Student: The target is Leucine-rich repeat-containing protein 51 from Hemiptera.

Target sequence: MSELKGQTVPKRDQSKSREKRKDSHLDIGHETNNERPKSPRDRAKPVVISHSDQQGPPLDFSFKNIETIEALKTEKPRKGNKNYKKTKDGKYSCSSLRLNNNYLENISGIHSVCLEILEAPEKLTWLDLSFNRLTSIPAEISTLCSLKIIYLHGNHLVDLPAVLRPLKMLDGLYSLTLHGNPVEERENYRYKIMAHLPHLKTLDFNKITLADRKKAEGMKKKH

Starting binder: MTLEELLRLAEKYKNDPNAPDDARRASRKVLKAYRMYRFEGYSEPAFEYMAEMVAFVMEEFLEEQ

Co-folded model of the target and the binder:
């Protein structure tokens, strides 16, 4: 546990970190230099939203023991973001919302809450709901029509078609996480998601390749 | 901060009754994610994201000391 050396916490901003990783697991007799333990091609970095698409720092309510979405109307965001801009009505000018690591069981009402606390809810592009207690995703999430990135990992989502149905309505959604939910145990989980979300570029922090897409397409034709 | 510094702080504060609850929860979370990353196949980008988020919580906590 204490042999950590030389690694840094990744910066949030995505600078390219290099990584021509070395690979020598099986090299002693093998094809290992082409083994792909974790080829850069197979890893997705968090999507970098262009400067022109971002509004303000992330609005950060992470790790605040929040149990209901309505609590955001009175909860204060983390102070570490020193440059929150607010309108005269007290609404935040932010295009990313961090709700990870709370105790949310549902997000019904999220549209109304976003209208109350955000200057421009239609500009929200990144919603982190990871590590909560969500059992469902309401249809109203599609009213946040500019969402590009949604993190849902580490919840209690069990019904994959029900989760995907509202997400299909988000035309710009290109990065999704759903690992660490019961839905991950479904047969062909990854390819079922790809089939339902044909424009998705990243799933569970891994790029969706052309080969992945072809395999998902073949699975649809099995019936 | 470095990953070594983050994990050292997390070990220090994970059960510290005088630390705020969010610092304790975040500390426990990153330590669990690190074990999963190192020993249980948890993806590196998923761990790196968790570490970045916990680092923000811990940096805020330290500034308030």

Tutor: All structures and binding outcomes here are predicted, not measured.

Student: What comes of changing the binder's D to W at position 22, K to M at 29, E to K at 44 and V to A at 57?

Tutor: D22, K29 and V57 lie against target F63, while D22 and E44 form salt bridges to target R78 and R43. The modelled interaction gets much weaker. The binder shifts, the salt bridges vanish, and M29 and A57 miss F63. K44 may be repelled by R43, but no edit is isolated.

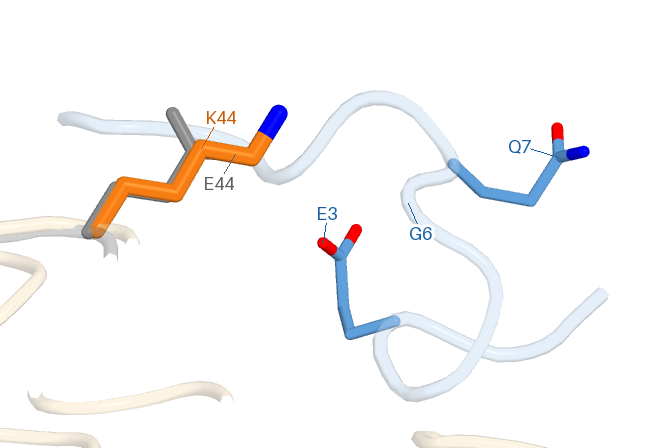
E to K at position 44 near target E3, G6 and Q7, with old side chains gray, new ones orange and target residues blue. Here and below, any dashes link polar atoms that lie close in one sampled model; the description keeps to bonds found in a majority of the models.

Student: Back on the starting design, what about E to L at 11, R to H at 25, E to P at 48 and E to D at 52?

Tutor: E11 has no steady contact. R25 hydrogen-bonds to target N65, Y103 and the N101 backbone, E48 touches target P10, and E52 pairs with target R12. Predicted binding is greatly reduced, with no reliable placement. Histidine probably lacks arginine's reach, and proline may disrupt helix 3.

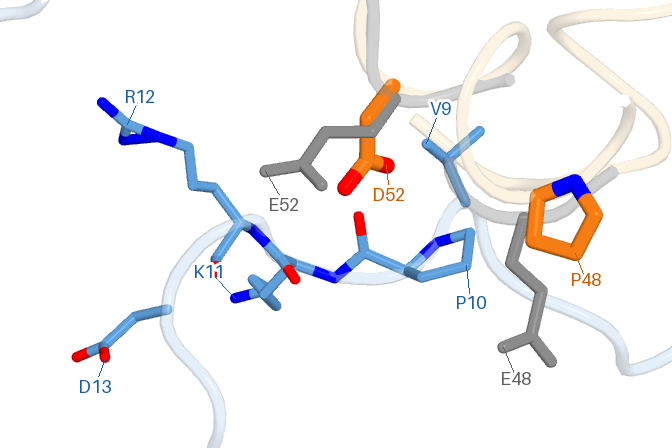
E to P at 48 and E to D at 52, with target V9 through D13.

Student: And L to F at 3, Y to E at 42, P to W at 45 and V to K at 57?

Tutor: On the target, L3 meets L4, Y42 grazes F131 and H179, P45 rests against R43 and F205, and V57 against F63 and R78. This is a far poorer predicted binder, with no convincing pose. Tryptophan could crowd its site, or lysine repel R78.

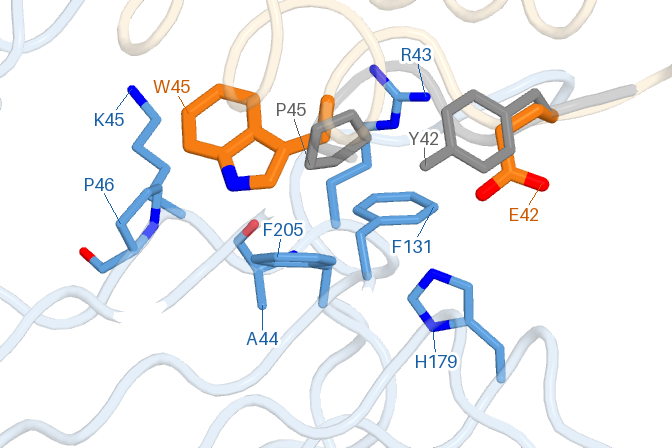
P to W at 45 and Y to E at 42, near target R43, F131 and F205.

Student: How does M to E at position 50 fare alone?

Tutor: M50, in helix 3, leans on target F131. The edit is predicted to diminish binding sharply, leaving the pose uncertain. This design may tolerate a charge poorly beside that ring.

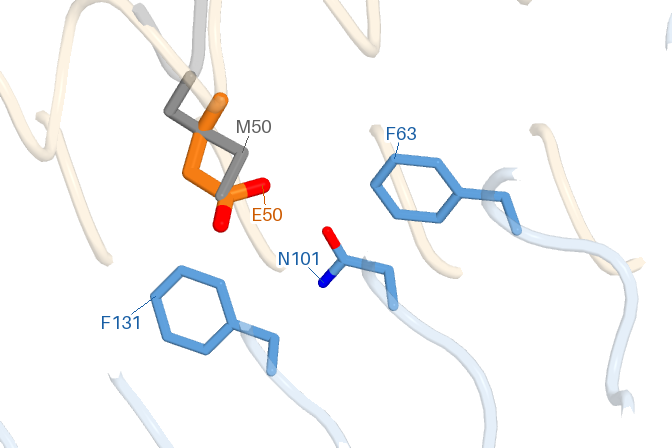
M to E at 50, with target F63, N101 and F131.

Student: What about R to A at position 38?

Tutor: R38, in helix 2, has no lasting target contact. The modelled interaction gets far weaker, and no dependable pose emerges. The contacts don't explain it.

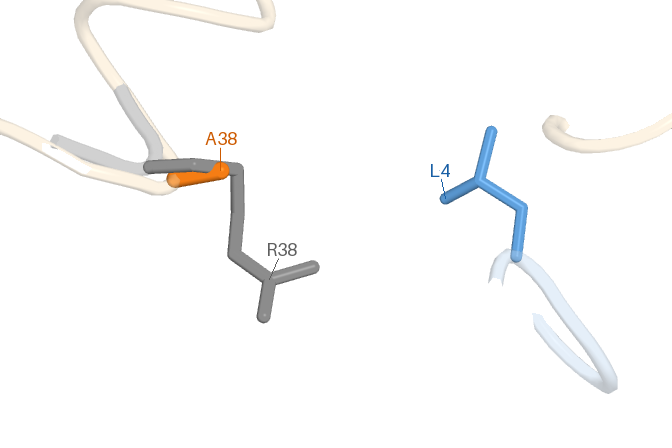
R to A at 38, with target L4.

Student: Suppose we combine T to L at 2, A to V at 26, A to Y at 55 and E to D at 60?

Tutor: T2 and A55 have no steady partners. A26 touches target F63, and E60 engages target R78 and the K79 and G80 backbone. Predicted binding is heavily reduced, without a trustworthy pose. Valine may crowd F63, or aspartate fall short.

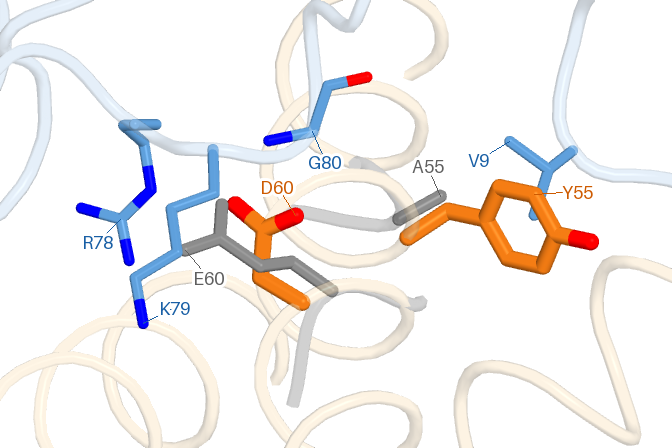
E to D at 60 and A to Y at 55, with target V9, R78, K79 and G80.

Student: What does Y to E at position 49 do?

Tutor: Y49, in helix 3, nestles among target W126, Y151 and F205 and hydrogen-bonds to D128. The variant is a much poorer predicted binder and cannot be placed reliably. Glutamate presumably sacrifices aromatic packing and brings negative charge toward D128.

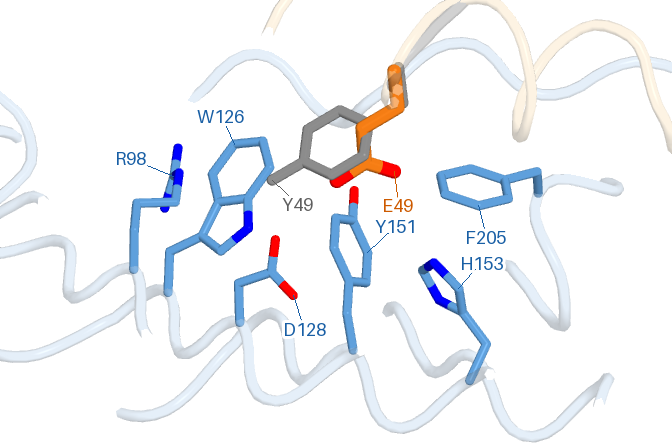
Y to E at 49, with target W126, D128, Y151 and F205.

Student: And T to S at 2, D to W at 22, M to H at 53 and F to E at 56?

Tutor: T2 and F56 lack steady contacts, D22 meets target F63 and R78, and M53 lies against target R98. Predicted binding is improved, so this becomes the running best. In a different pose, W22 covers F63 and R78, and H53 hydrogen-bonds to target S62 and R98. E56 pairs with target K82, though near the like-charged D60, while S2 stays free. Histidine plausibly suits this polar patch, but credit belongs to the set; W22 also appeared in the much weaker first trial.

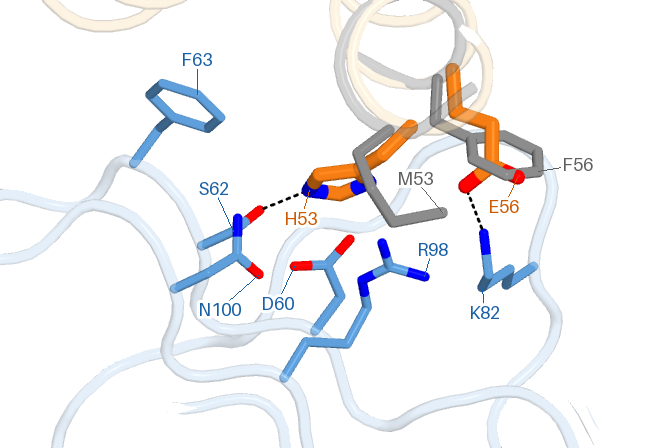
M to H at 53 and F to E at 56, near target D60, S62, K82 and R98.

Student: On that running best, what about Y to H at position 49?

Tutor: Here Y49 contacts target V47, W126, Y151 and F205 and hydrogen-bonds to D128. The modelled interaction gets weaker. The pose shifts, and H49 retains only Y151 and F205. As with glutamate, the shorter side chain seems unable to replace tyrosine's broad ring and hydroxyl.

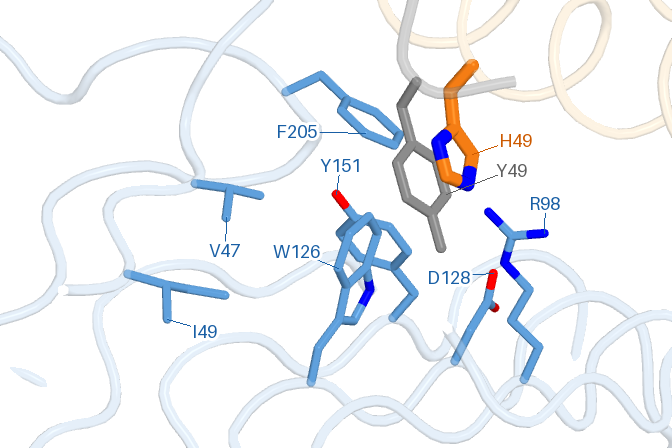
Y to H at 49, with target V47, W126, D128, Y151 and F205.

Student: What of S to E at 2, E to V at 48, E to Q at 56 and E to D at 60?

Tutor: S2 and E48 have no regular partners, E56 pairs with target K82, and E60 meets target R78 and G80. Together they are predicted to diminish binding greatly. With the binder shifted, E2 brushes target M1, V48 touches target V9, and Q56 hydrogen-bonds to target R98. D60 keeps the R78 salt bridge but loses its packing. That loss, or the missing K82 pairing, may outweigh the gains.

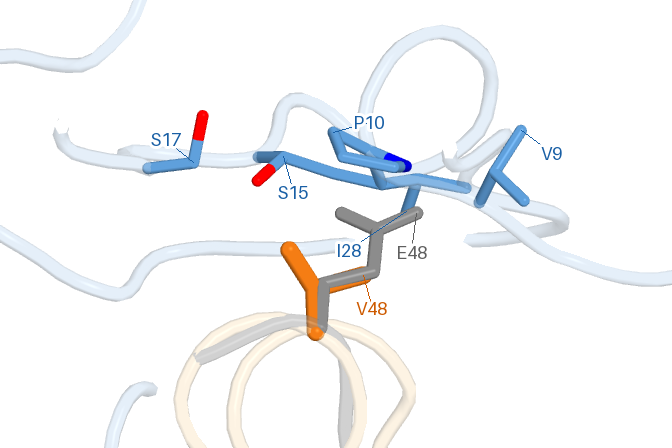
E to V at 48, near target V9 and P10.

Student: And just A to V at position 46?

Tutor: A46, early in helix 3, sits against target F205. The result is a far poorer predicted binder. V46 still touches F205, but in another pose, suggesting little room for a branched side chain.

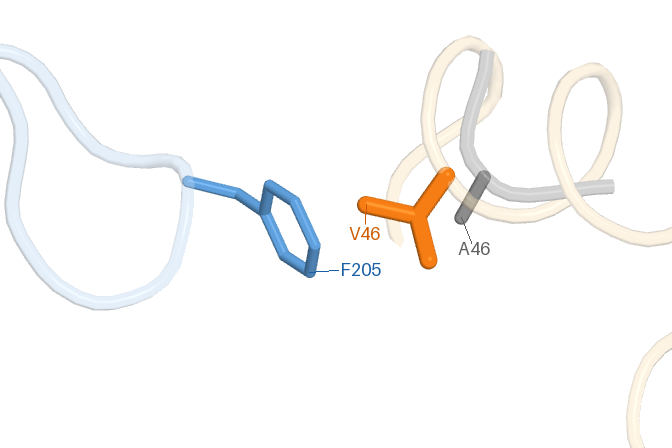
A to V at 46, with target F205.

Student: How about V to M at position 57?

Tutor: V57 rests against target F63 and R78. Predicted binding is essentially unchanged, so valine stays. Methionine keeps those partners in a different pose; apparently either hydrophobic side chain serves.

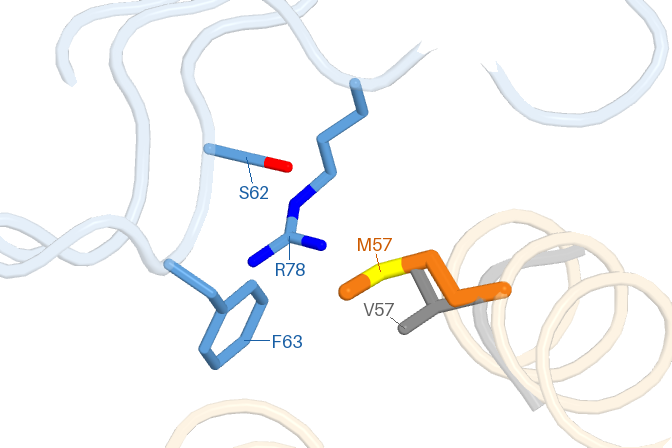
V to M at 57, with target S62, F63 and R78.

Student: What happens with M to E at position 50 on the running best?

Tutor: M50 still touches target F131. This time the edit is predicted to boost binding, and it is carried forward. E50 keeps the F131 contact as the pose shifts; H53 gains target F63, and E56 loses target K82. The same edit greatly weakened the starting design's predicted binding, so its effect seems to depend on the edits adopted since. The contacts don't fully explain the reversal.

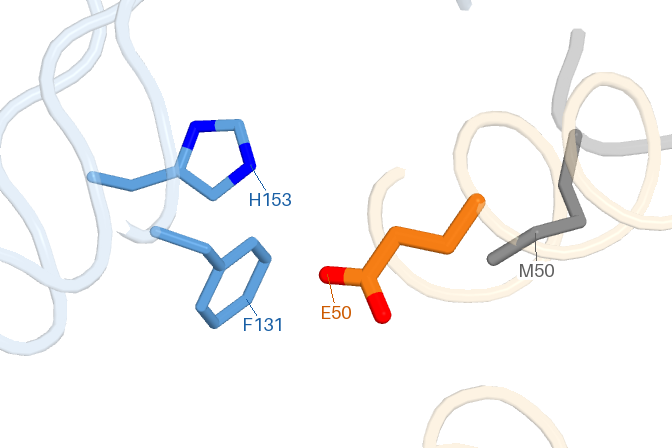
M to E at 50, with target F131 and H153.

Student: From there, what about D to E at 21, K to P at 29, A to D at 46 and E to K at 64?

Tutor: D21 hydrogen-bonds to target N65, K29 spans target F63 and F131, A46 meets target F205, and E64 has no steady partner. The modelled interaction gets much weaker, with no credible placement. Proline may distort helix 2, and aspartate, like valine, may be too large at 46.

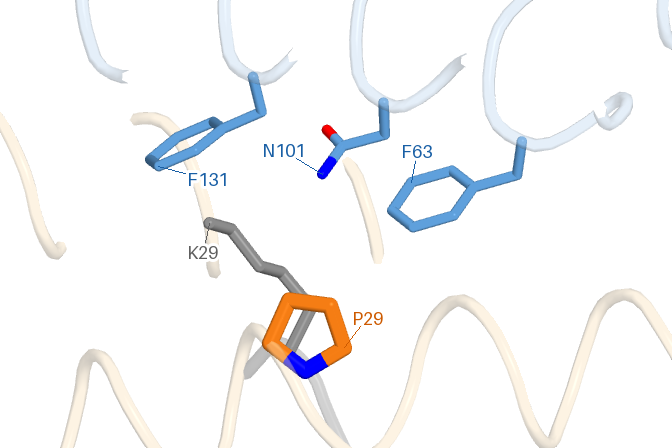
K to P at 29, with target F63, N101 and F131.

Student: And E to D at position 40?

Tutor: E40 lies in a loop without steady target contact. Predicted binding is about the same, and the running best stands. The pose shifts, but D40 finds no partner either, probably explaining the indifference.

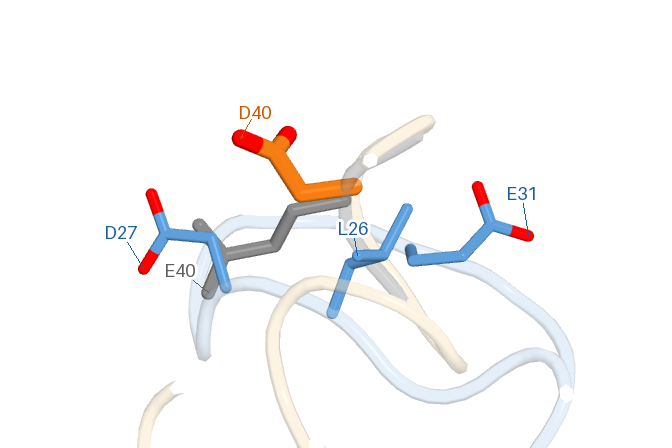
E to D at 40, with target L26, D27 and E31.

Student: What about E to W at position 44?

Tutor: E44 forms a salt bridge with target R43. Predicted binding is effectively unchanged, so the edit isn't kept. The pose differs and W44 makes no lasting contact, suggesting that salt bridge is dispensable here.

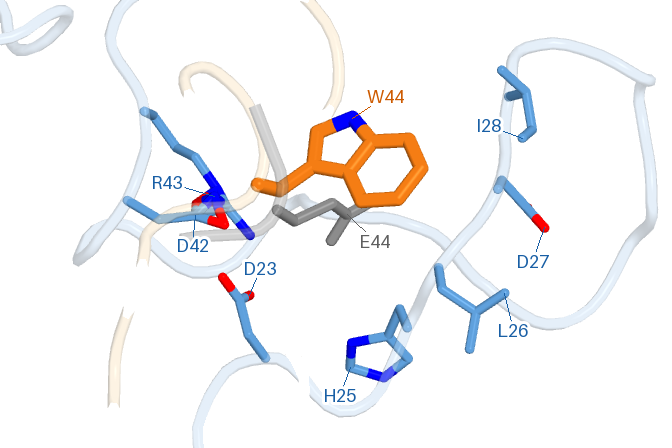
E to W at 44, near target D42 and R43.

Student: Which design is best overall?

Tutor: The one with S2, W22, E50, H53 and E56. It is a far better predicted binder than the start, with a confidently modelled interface.

Final binder: MSLEELLRLAEKYKNDPNAPDWARRASRKVLKAYRMYRFEGYSEPAFEYEAEHVAEVMEEFLEEQ

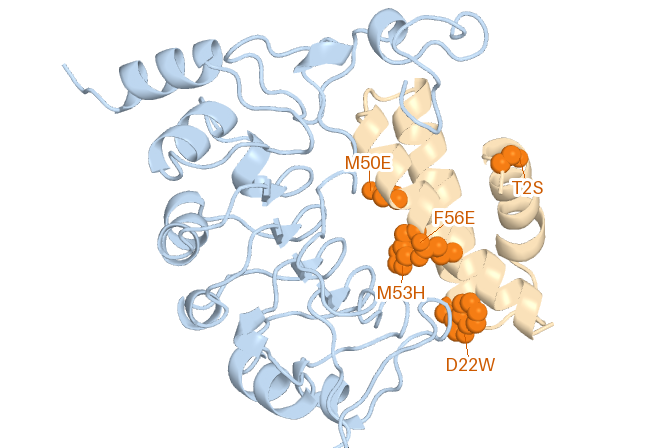
The final complex, with the target pale blue, the binder pale orange and changed side chains as orange spheres.

Student: So what does this target want?

Tutor: The predictions favor tyrosine at binder position 49, among target W126, Y151 and F205 and bonded to D128, with a small alanine at 46. Target F63 is enclosed by the binder's W22, R25, A26, K29 and hydrophobic 57, where valine or methionine serves.

Polar contacts complete the interface: R25 reaches target N65, N101 and Y103, H53 bonds to target D60, S62, R98 and N100, and E60 pairs with target R78. These residues were only varied in groups, so their individual value is less certain. Glutamate at 50 is favored only alongside the other adopted edits, while 40 and 44 tolerate the changes tried.

The predictions argue against shortening Y49, enlarging A46 or removing R38 and, more tentatively, against shortening E60 or putting proline mid-helix.